Biochemist: The target is a type III secretion system chaperone from Methylobacterium: MERVLEEIMSQIGPMDDDIQTVLRMTDGRWIVRFGEIDVEVEHDPATNRLMFSTLIAPVPPGRAAEVLEALLLYAMAWRETGGVRMALNGPGGAVVQMADVFAPDADARTVVTVARNLAGRVPFWHDFLVAQSQAAGAPQAGAPGSFAFETMIRG

The starting design is a 66-residue minibinder: MTEKELLKYYDDAEEYVEIKADNKKDVKFIKDVLKKHNLDFEIVKIGSYYSPKTGKTRYDYKLVKK

The predicted pose of the binder on its target:
């Protein structure tokens, strides 16, 4: 499987002019760079899935409840998210965006499509988190989470 | 690509990085910079494509760290 994935990952740079570079890391990891946005691609041999992720930003202190509610509501809207899901990379950690495909079904076009979709969504999530950090601790009745939810899923 | 950008790509990657080039002069520039900085490398051509952004055929190389 690793040799097939290496071939696939070597093919994607020539396929997409928006891919600035592809970096090969150790342990079955690559970074696909779209300008200033990195999409990490990792093969998980245990599940035989190809995992895609982007790091967005830390959860703003004092706004965790609002941010986490929005992320949970996004997860419930899975029919509209195209297989994209949000998570934290650890306790008190950063917001990450994730997707995955079954590795035997992957080809270069699929990899480019998924990676490009994640990269394209990063500015929206980043702006959402920036807005939460700027909302100076005066919570509005439900509105920020609800409004952000509709905006997030329309993407 | 600038010398500073090339060195950053080299440092960011652990095993290899894809480098895009327009011509052989770009490849020579890459080799000259890495040699100047005593960085070990191998360059392998991996393909070419038409770039709508530049209106030219571009070439992809795998810059392998040694």

How does it sit?

Structural biologist: Its first strand pairs with the target's strand at Val22 and Arg24. Its first helix lies over target Thr21 and Arg33, while its second and third strands reach target Pro14. Every structure and outcome here is computed, not measured.

Biochemist: Binder Tyr49 touches target Pro14 and Asp17, hydrogen-bonding to the latter. Would Y49F be a predicted gain or loss for binding?

Structural biologist: A gain, so it becomes the parent sequence. Without the hydroxyl, Phe49 only grazes Asp17, and contacts shift around the binder's first helix. The contacts don't clearly explain the improvement.

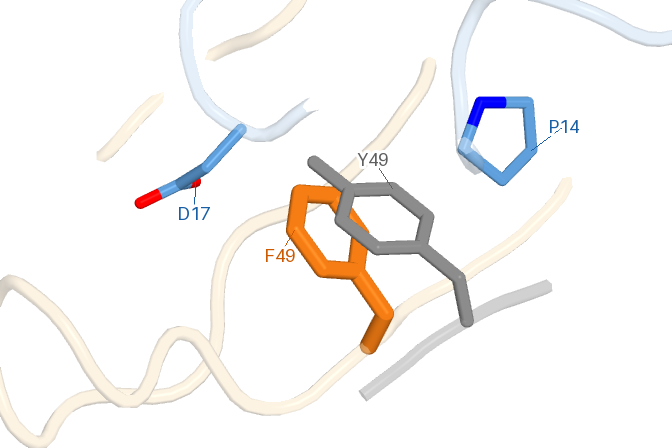
Y49F near target Pro14 and Asp17, with the old side chain gray, the new one orange and target residues blue. Each close-up shows one of several predicted models, with close polar atoms joined by dashes; the text goes by what most predictions agree on, which may be fewer bonds.

Biochemist: Binder Tyr9 now lies against target Thr21 and Leu23 and hydrogen-bonds to Arg33 and Asp38. What is the expected effect of Y9N?

Structural biologist: Greatly enhanced binding, and it carries forward. Asn9 keeps the Leu23 contact and the Arg33 hydrogen bond, while binder Asp12 regains a salt bridge to Arg33. A compact polar side chain may suit this spot better than a bulky ring.

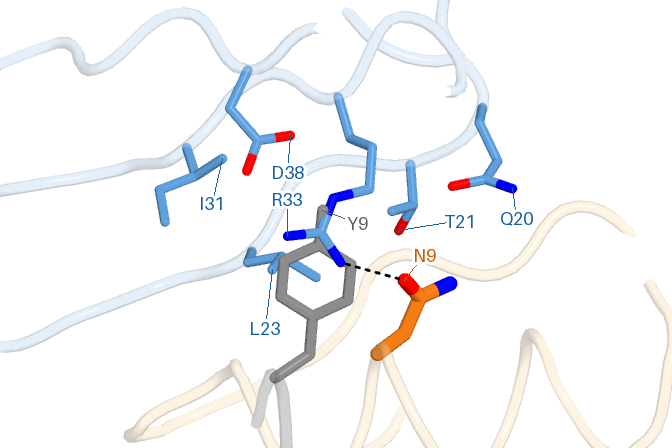
Y9N with target Thr21, Leu23, Arg33 and Asp38.

Biochemist: Binder Glu18, in the first strand, makes backbone hydrogen bonds to target Thr21 and Val22. True or false: E18I is predicted to bind less well than the parent sequence.

Structural biologist: True. Ile18 keeps the Val22 pairing and adds contact with target Ser10, but the Thr21 bond goes, as does binder Lys62's salt bridge to target Glu6. Those losses may outweigh the added packing.

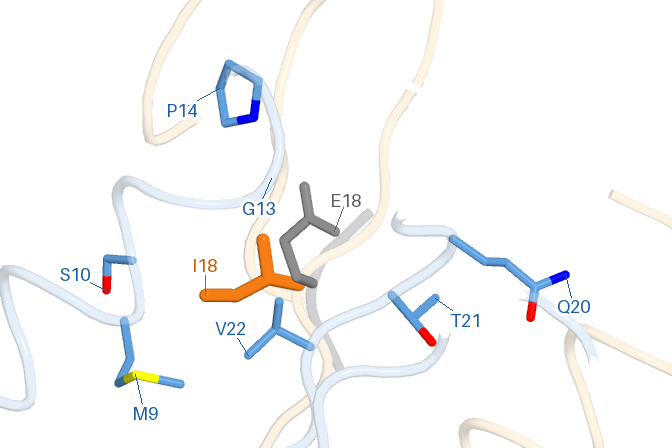
E18I with target Ser10, Thr21 and Val22.

Biochemist: Binder Asp60, in the third strand, rests against target Pro14. Would E18I+D60Q be a predicted gain or loss?

Structural biologist: A gain, and both replacements join the parent sequence. Ile18 sits as in the previous candidate, while Gln60 keeps Pro14 and hydrogen-bonds to the backbone of target Ser10. Since E18I alone loses, D60Q makes the difference in this background, perhaps by removing a charge beside the target's helix.

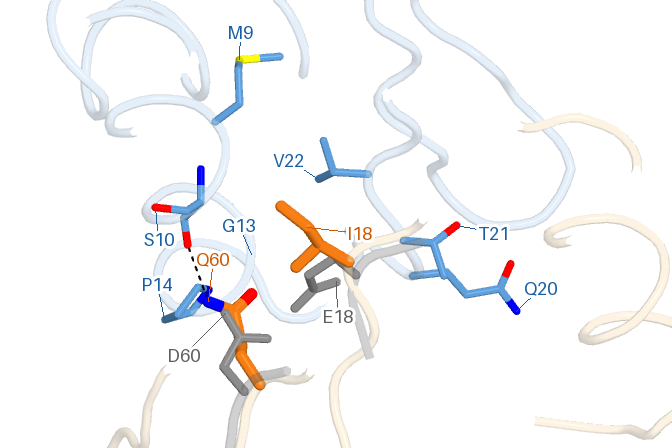
E18I+D60Q with target Ser10, Pro14 and Val22.

Biochemist: Binder Ile18 pairs with target Val22, and loop residue Lys53 just brushes target Asp17. What should I expect from I18P+K53R?

Structural biologist: Sharply diminished predicted binding, with no reliable placement of the binder. Proline lacks the backbone NH used in strand pairing, making it the likelier cause, though neither replacement is tested alone.

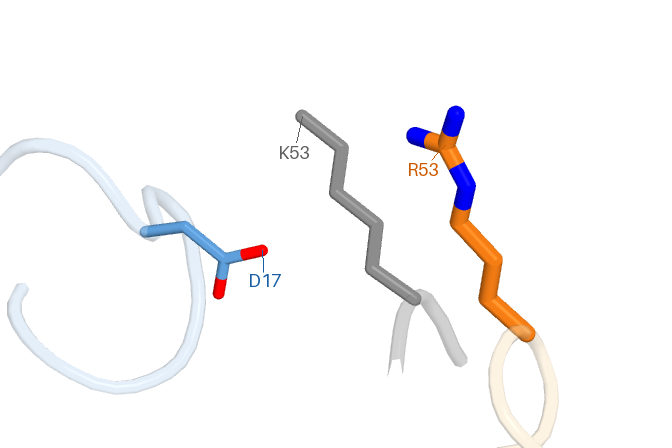
K53R near target Asp17, with the variant laid onto the earlier design's pose.

Biochemist: Ile18's side chain touches target Ser10 and Val22. True or false: I18L weakens predicted binding.

Structural biologist: False; it does about as well, and the parent sequence stays. Leu18 keeps the same contacts, suggesting that either branching pattern fits.

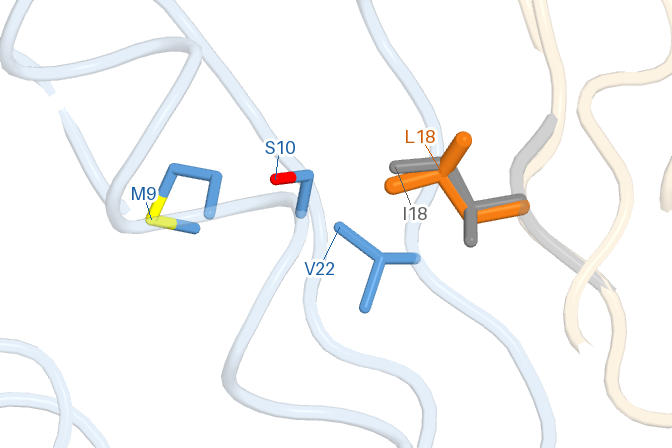
I18L with target Met9, Ser10 and Val22.

Biochemist: Binder Asn9 now hydrogen-bonds to target Thr21 and Arg33. Is N9R a predicted gain or loss?

Structural biologist: A loss. Arg9 touches Thr21 but makes neither hydrogen bond. A long, positive side chain is probably a poor neighbor for Arg33.

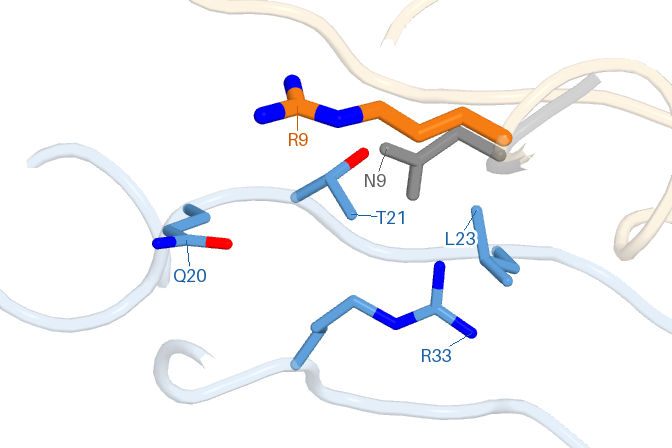
N9R with target Thr21, Leu23 and Arg33.

Biochemist: Binder Glu14, in a loop, bonds to target Arg24's backbone and to Thr26, touches Met25 and forms a salt bridge with Arg29. What is E14D expected to do?

Structural biologist: Leave binding essentially unchanged. Asp14 keeps all those contacts, so the shorter acid apparently reaches far enough.

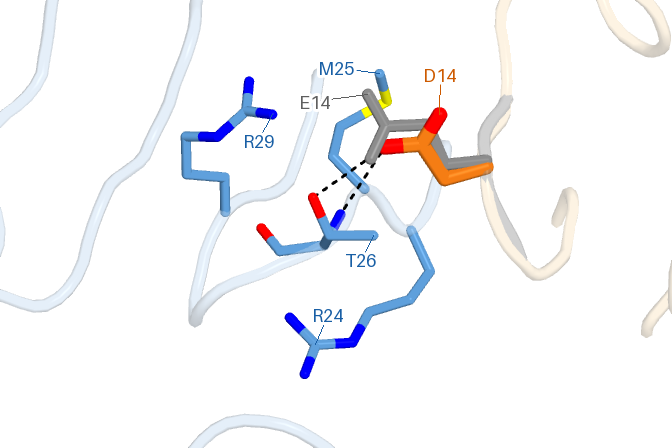
E14D with target Arg24, Met25, Thr26 and Arg29.

Biochemist: Binder Met1 touches target Gln20, while binder Lys20 hydrogen-bonds to the backbone of target Gly13, Asp16 and Ile19. True or false: M1V+K20E is predicted to bind less well.

Structural biologist: True, and by a wide margin; no dependable pose emerges. Lysine's ammonium group suits a cluster of backbone carbonyls, which glutamate would repel. That points to K20E, although M1V could contribute.

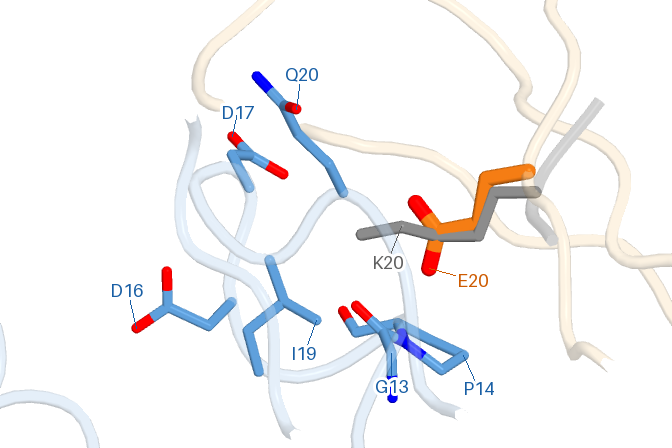
K20E with target Gly13, Asp16 and Ile19.

Biochemist: Binder Gln60 touches target Pro14 and bonds to Ser10's backbone. Would Q60L be a predicted gain or loss?

Structural biologist: Neither one. Leu60 keeps Pro14 without the hydrogen bond. That bond therefore looks dispensable, and being uncharged may be what glutamine and leucine offer over aspartate.

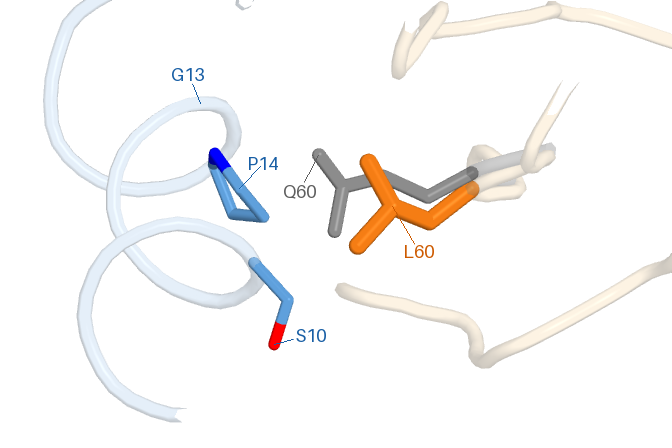
Q60L with target Ser10, Gly13 and Pro14.

Biochemist: Binder Tyr16 pairs with target Arg24 through the backbone and lies against Arg24 and Trp30. What is the expected effect of Y16N?

Structural biologist: Diminished binding. Asn16 retains the Arg24 contacts but misses Trp30. Other candidates lose Trp30 at no cost, so the ring's broader coverage of this surface may be what counts.

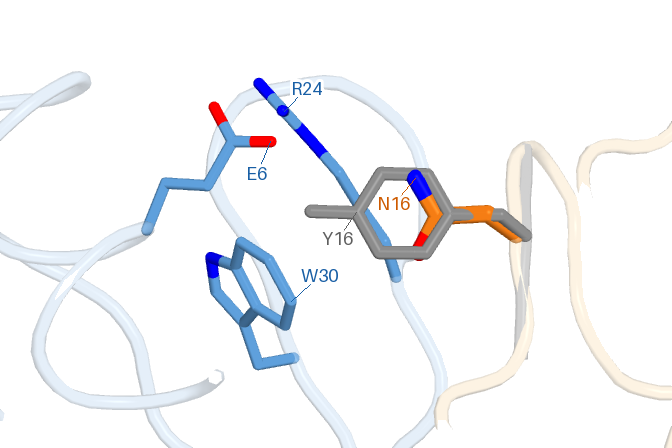
Y16N with target Glu6, Arg24 and Trp30.

Biochemist: Binder Glu5, in the first helix, hydrogen-bonds to target Gln20, and binder Phe49 now rests on target Pro14. True or false: E5D+F49Y lowers predicted binding.

Structural biologist: False; it is about level. Asp5 hardly reaches Gln20, binder Met1 loses it too, and Tyr49 still meets Pro14. The Gln20 contacts seem to matter little.

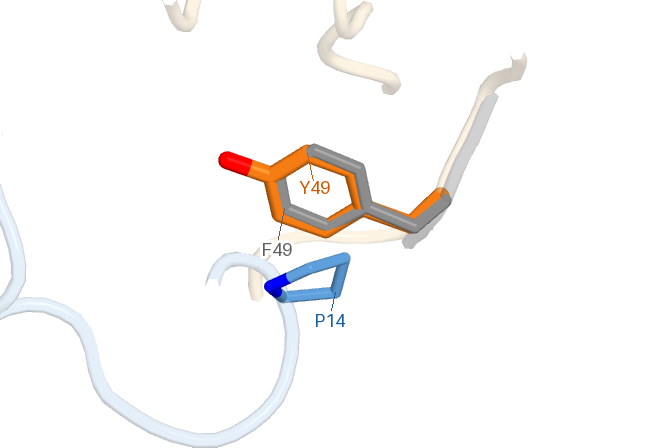
F49Y beside target Pro14.

Biochemist: Staying with Phe49 and its Pro14 contact, is F49I a predicted gain or loss?

Structural biologist: A loss. Ile49 still touches Pro14, so the contacts alone don't explain it. Aromatic faces often stack well on proline, which isoleucine may be unable to match.

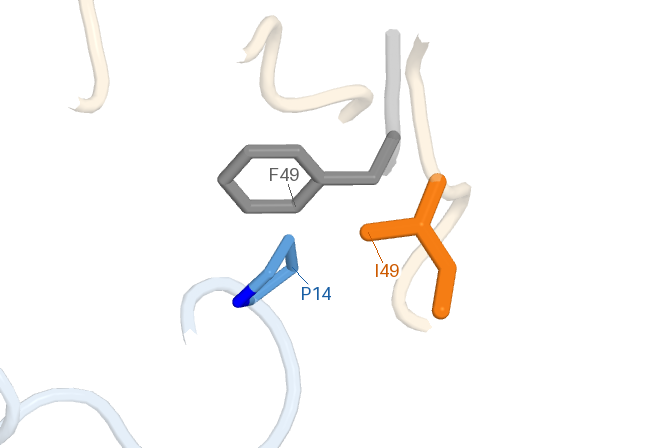
F49I beside target Pro14.

Biochemist: Back to Glu5 and its bond to target Gln20. What is expected of E5F?

Structural biologist: No real effect on predicted binding. Phe5 trades the hydrogen bond for packing against target Gln20 and Thr21, so this position appears permissive.

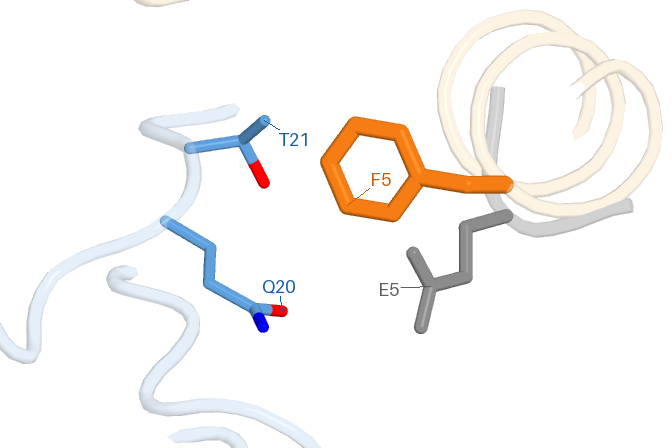
E5F with target Gln20 and Thr21.

Biochemist: True or false: F49Y by itself, changing the ring on target Pro14, reduces predicted binding.

Structural biologist: False; it holds about even. Tyr49 touches Pro14 without its original bond to target Asp17. Phenylalanine's early advantage evidently depends on the surrounding sequence.

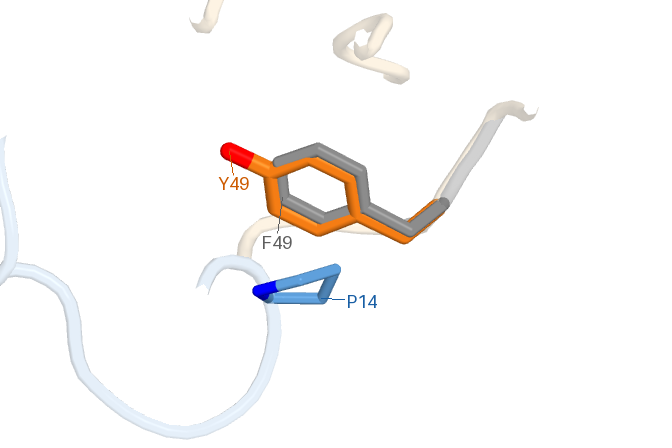
F49Y next to target Pro14.

Biochemist: Returning to Asn9 and its bonds to target Thr21 and Arg33, would N9H be a predicted gain or loss?

Structural biologist: Neither one. His9 keeps the Arg33 bond and lies against target Gln20, Thr21 and Arg33. That fits a preference for a modestly sized hydrogen-bond acceptor.

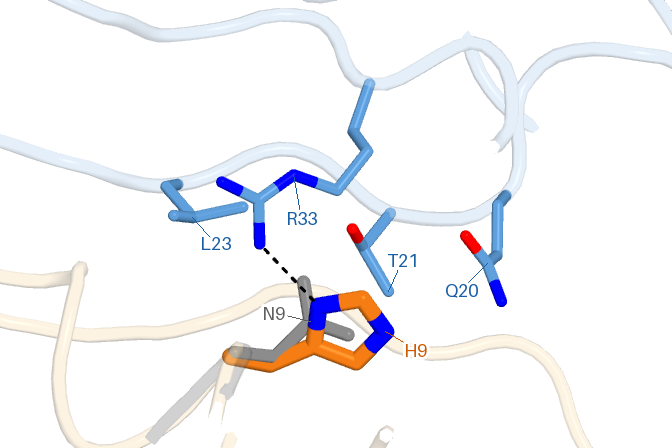
N9H with target Gln20, Thr21 and Arg33.

Biochemist: Binder Ile18 touches target Ser10 and Val22, and binder Lys20 bonds to the backbone of target Gly13, Asp16 and Ile19. What is the expected effect of I18V+K20A?

Structural biologist: Greatly diminished binding. Val18 keeps the strand pairing but loses Ser10, while Ala20 merely touches target Pro14, leaving lysine's hydrogen bonds unmade. I suspect the missing lysine, but the two effects aren't separated.

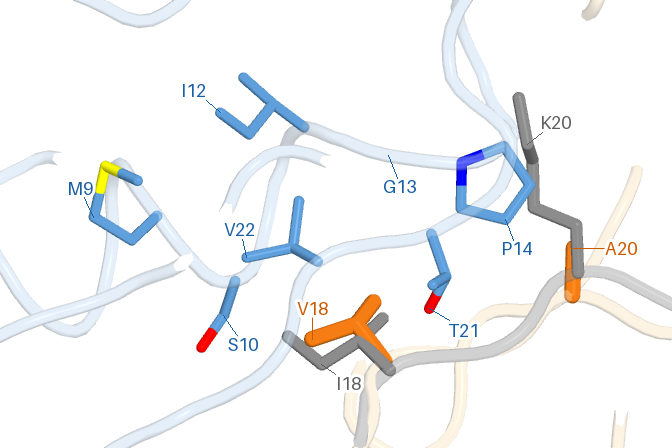
I18V+K20A with target Ser10, Gly13, Pro14 and Val22.

Biochemist: Which design comes out best overall?

Structural biologist: The parent sequence carrying Y9N+E18I+Y49F+D60Q. It has a confidently modelled interface and far better predicted binding than the start: MTEKELLKNYDDAEEYVIIKADNKKDVKFIKDVLKKHNLDFEIVKIGSFYSPKTGKTRYQYKLVKK

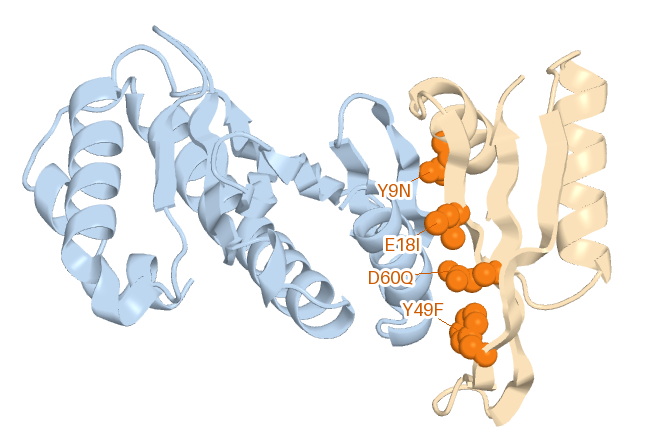
The final complex, with the target pale blue, the binder pale orange and side chains that differ from the start as orange spheres.

Biochemist: So what does this target want from a binder?

Structural biologist: The predictions favor a strand that pairs with target Val22 and Arg24, with binder Tyr16 covering Arg24 and Val17 against Thr21 and Leu23. Binder position 18 takes isoleucine or leucine alongside an uncharged position 60, either glutamine or leucine. Lys20 is worth keeping for the target's backbone carbonyls, though it is only ever changed together with another residue.

They also favor asparagine or histidine at binder position 9 facing target Arg33, and an aromatic ring at 49 on target Pro14. Either acid serves at 14 near target Arg29, and position 5 leaves latitude. They argue against tyrosine or arginine at 9, asparagine at 16, isoleucine at 49, Ile18 combined with Asp60, and probably proline in the pairing strand.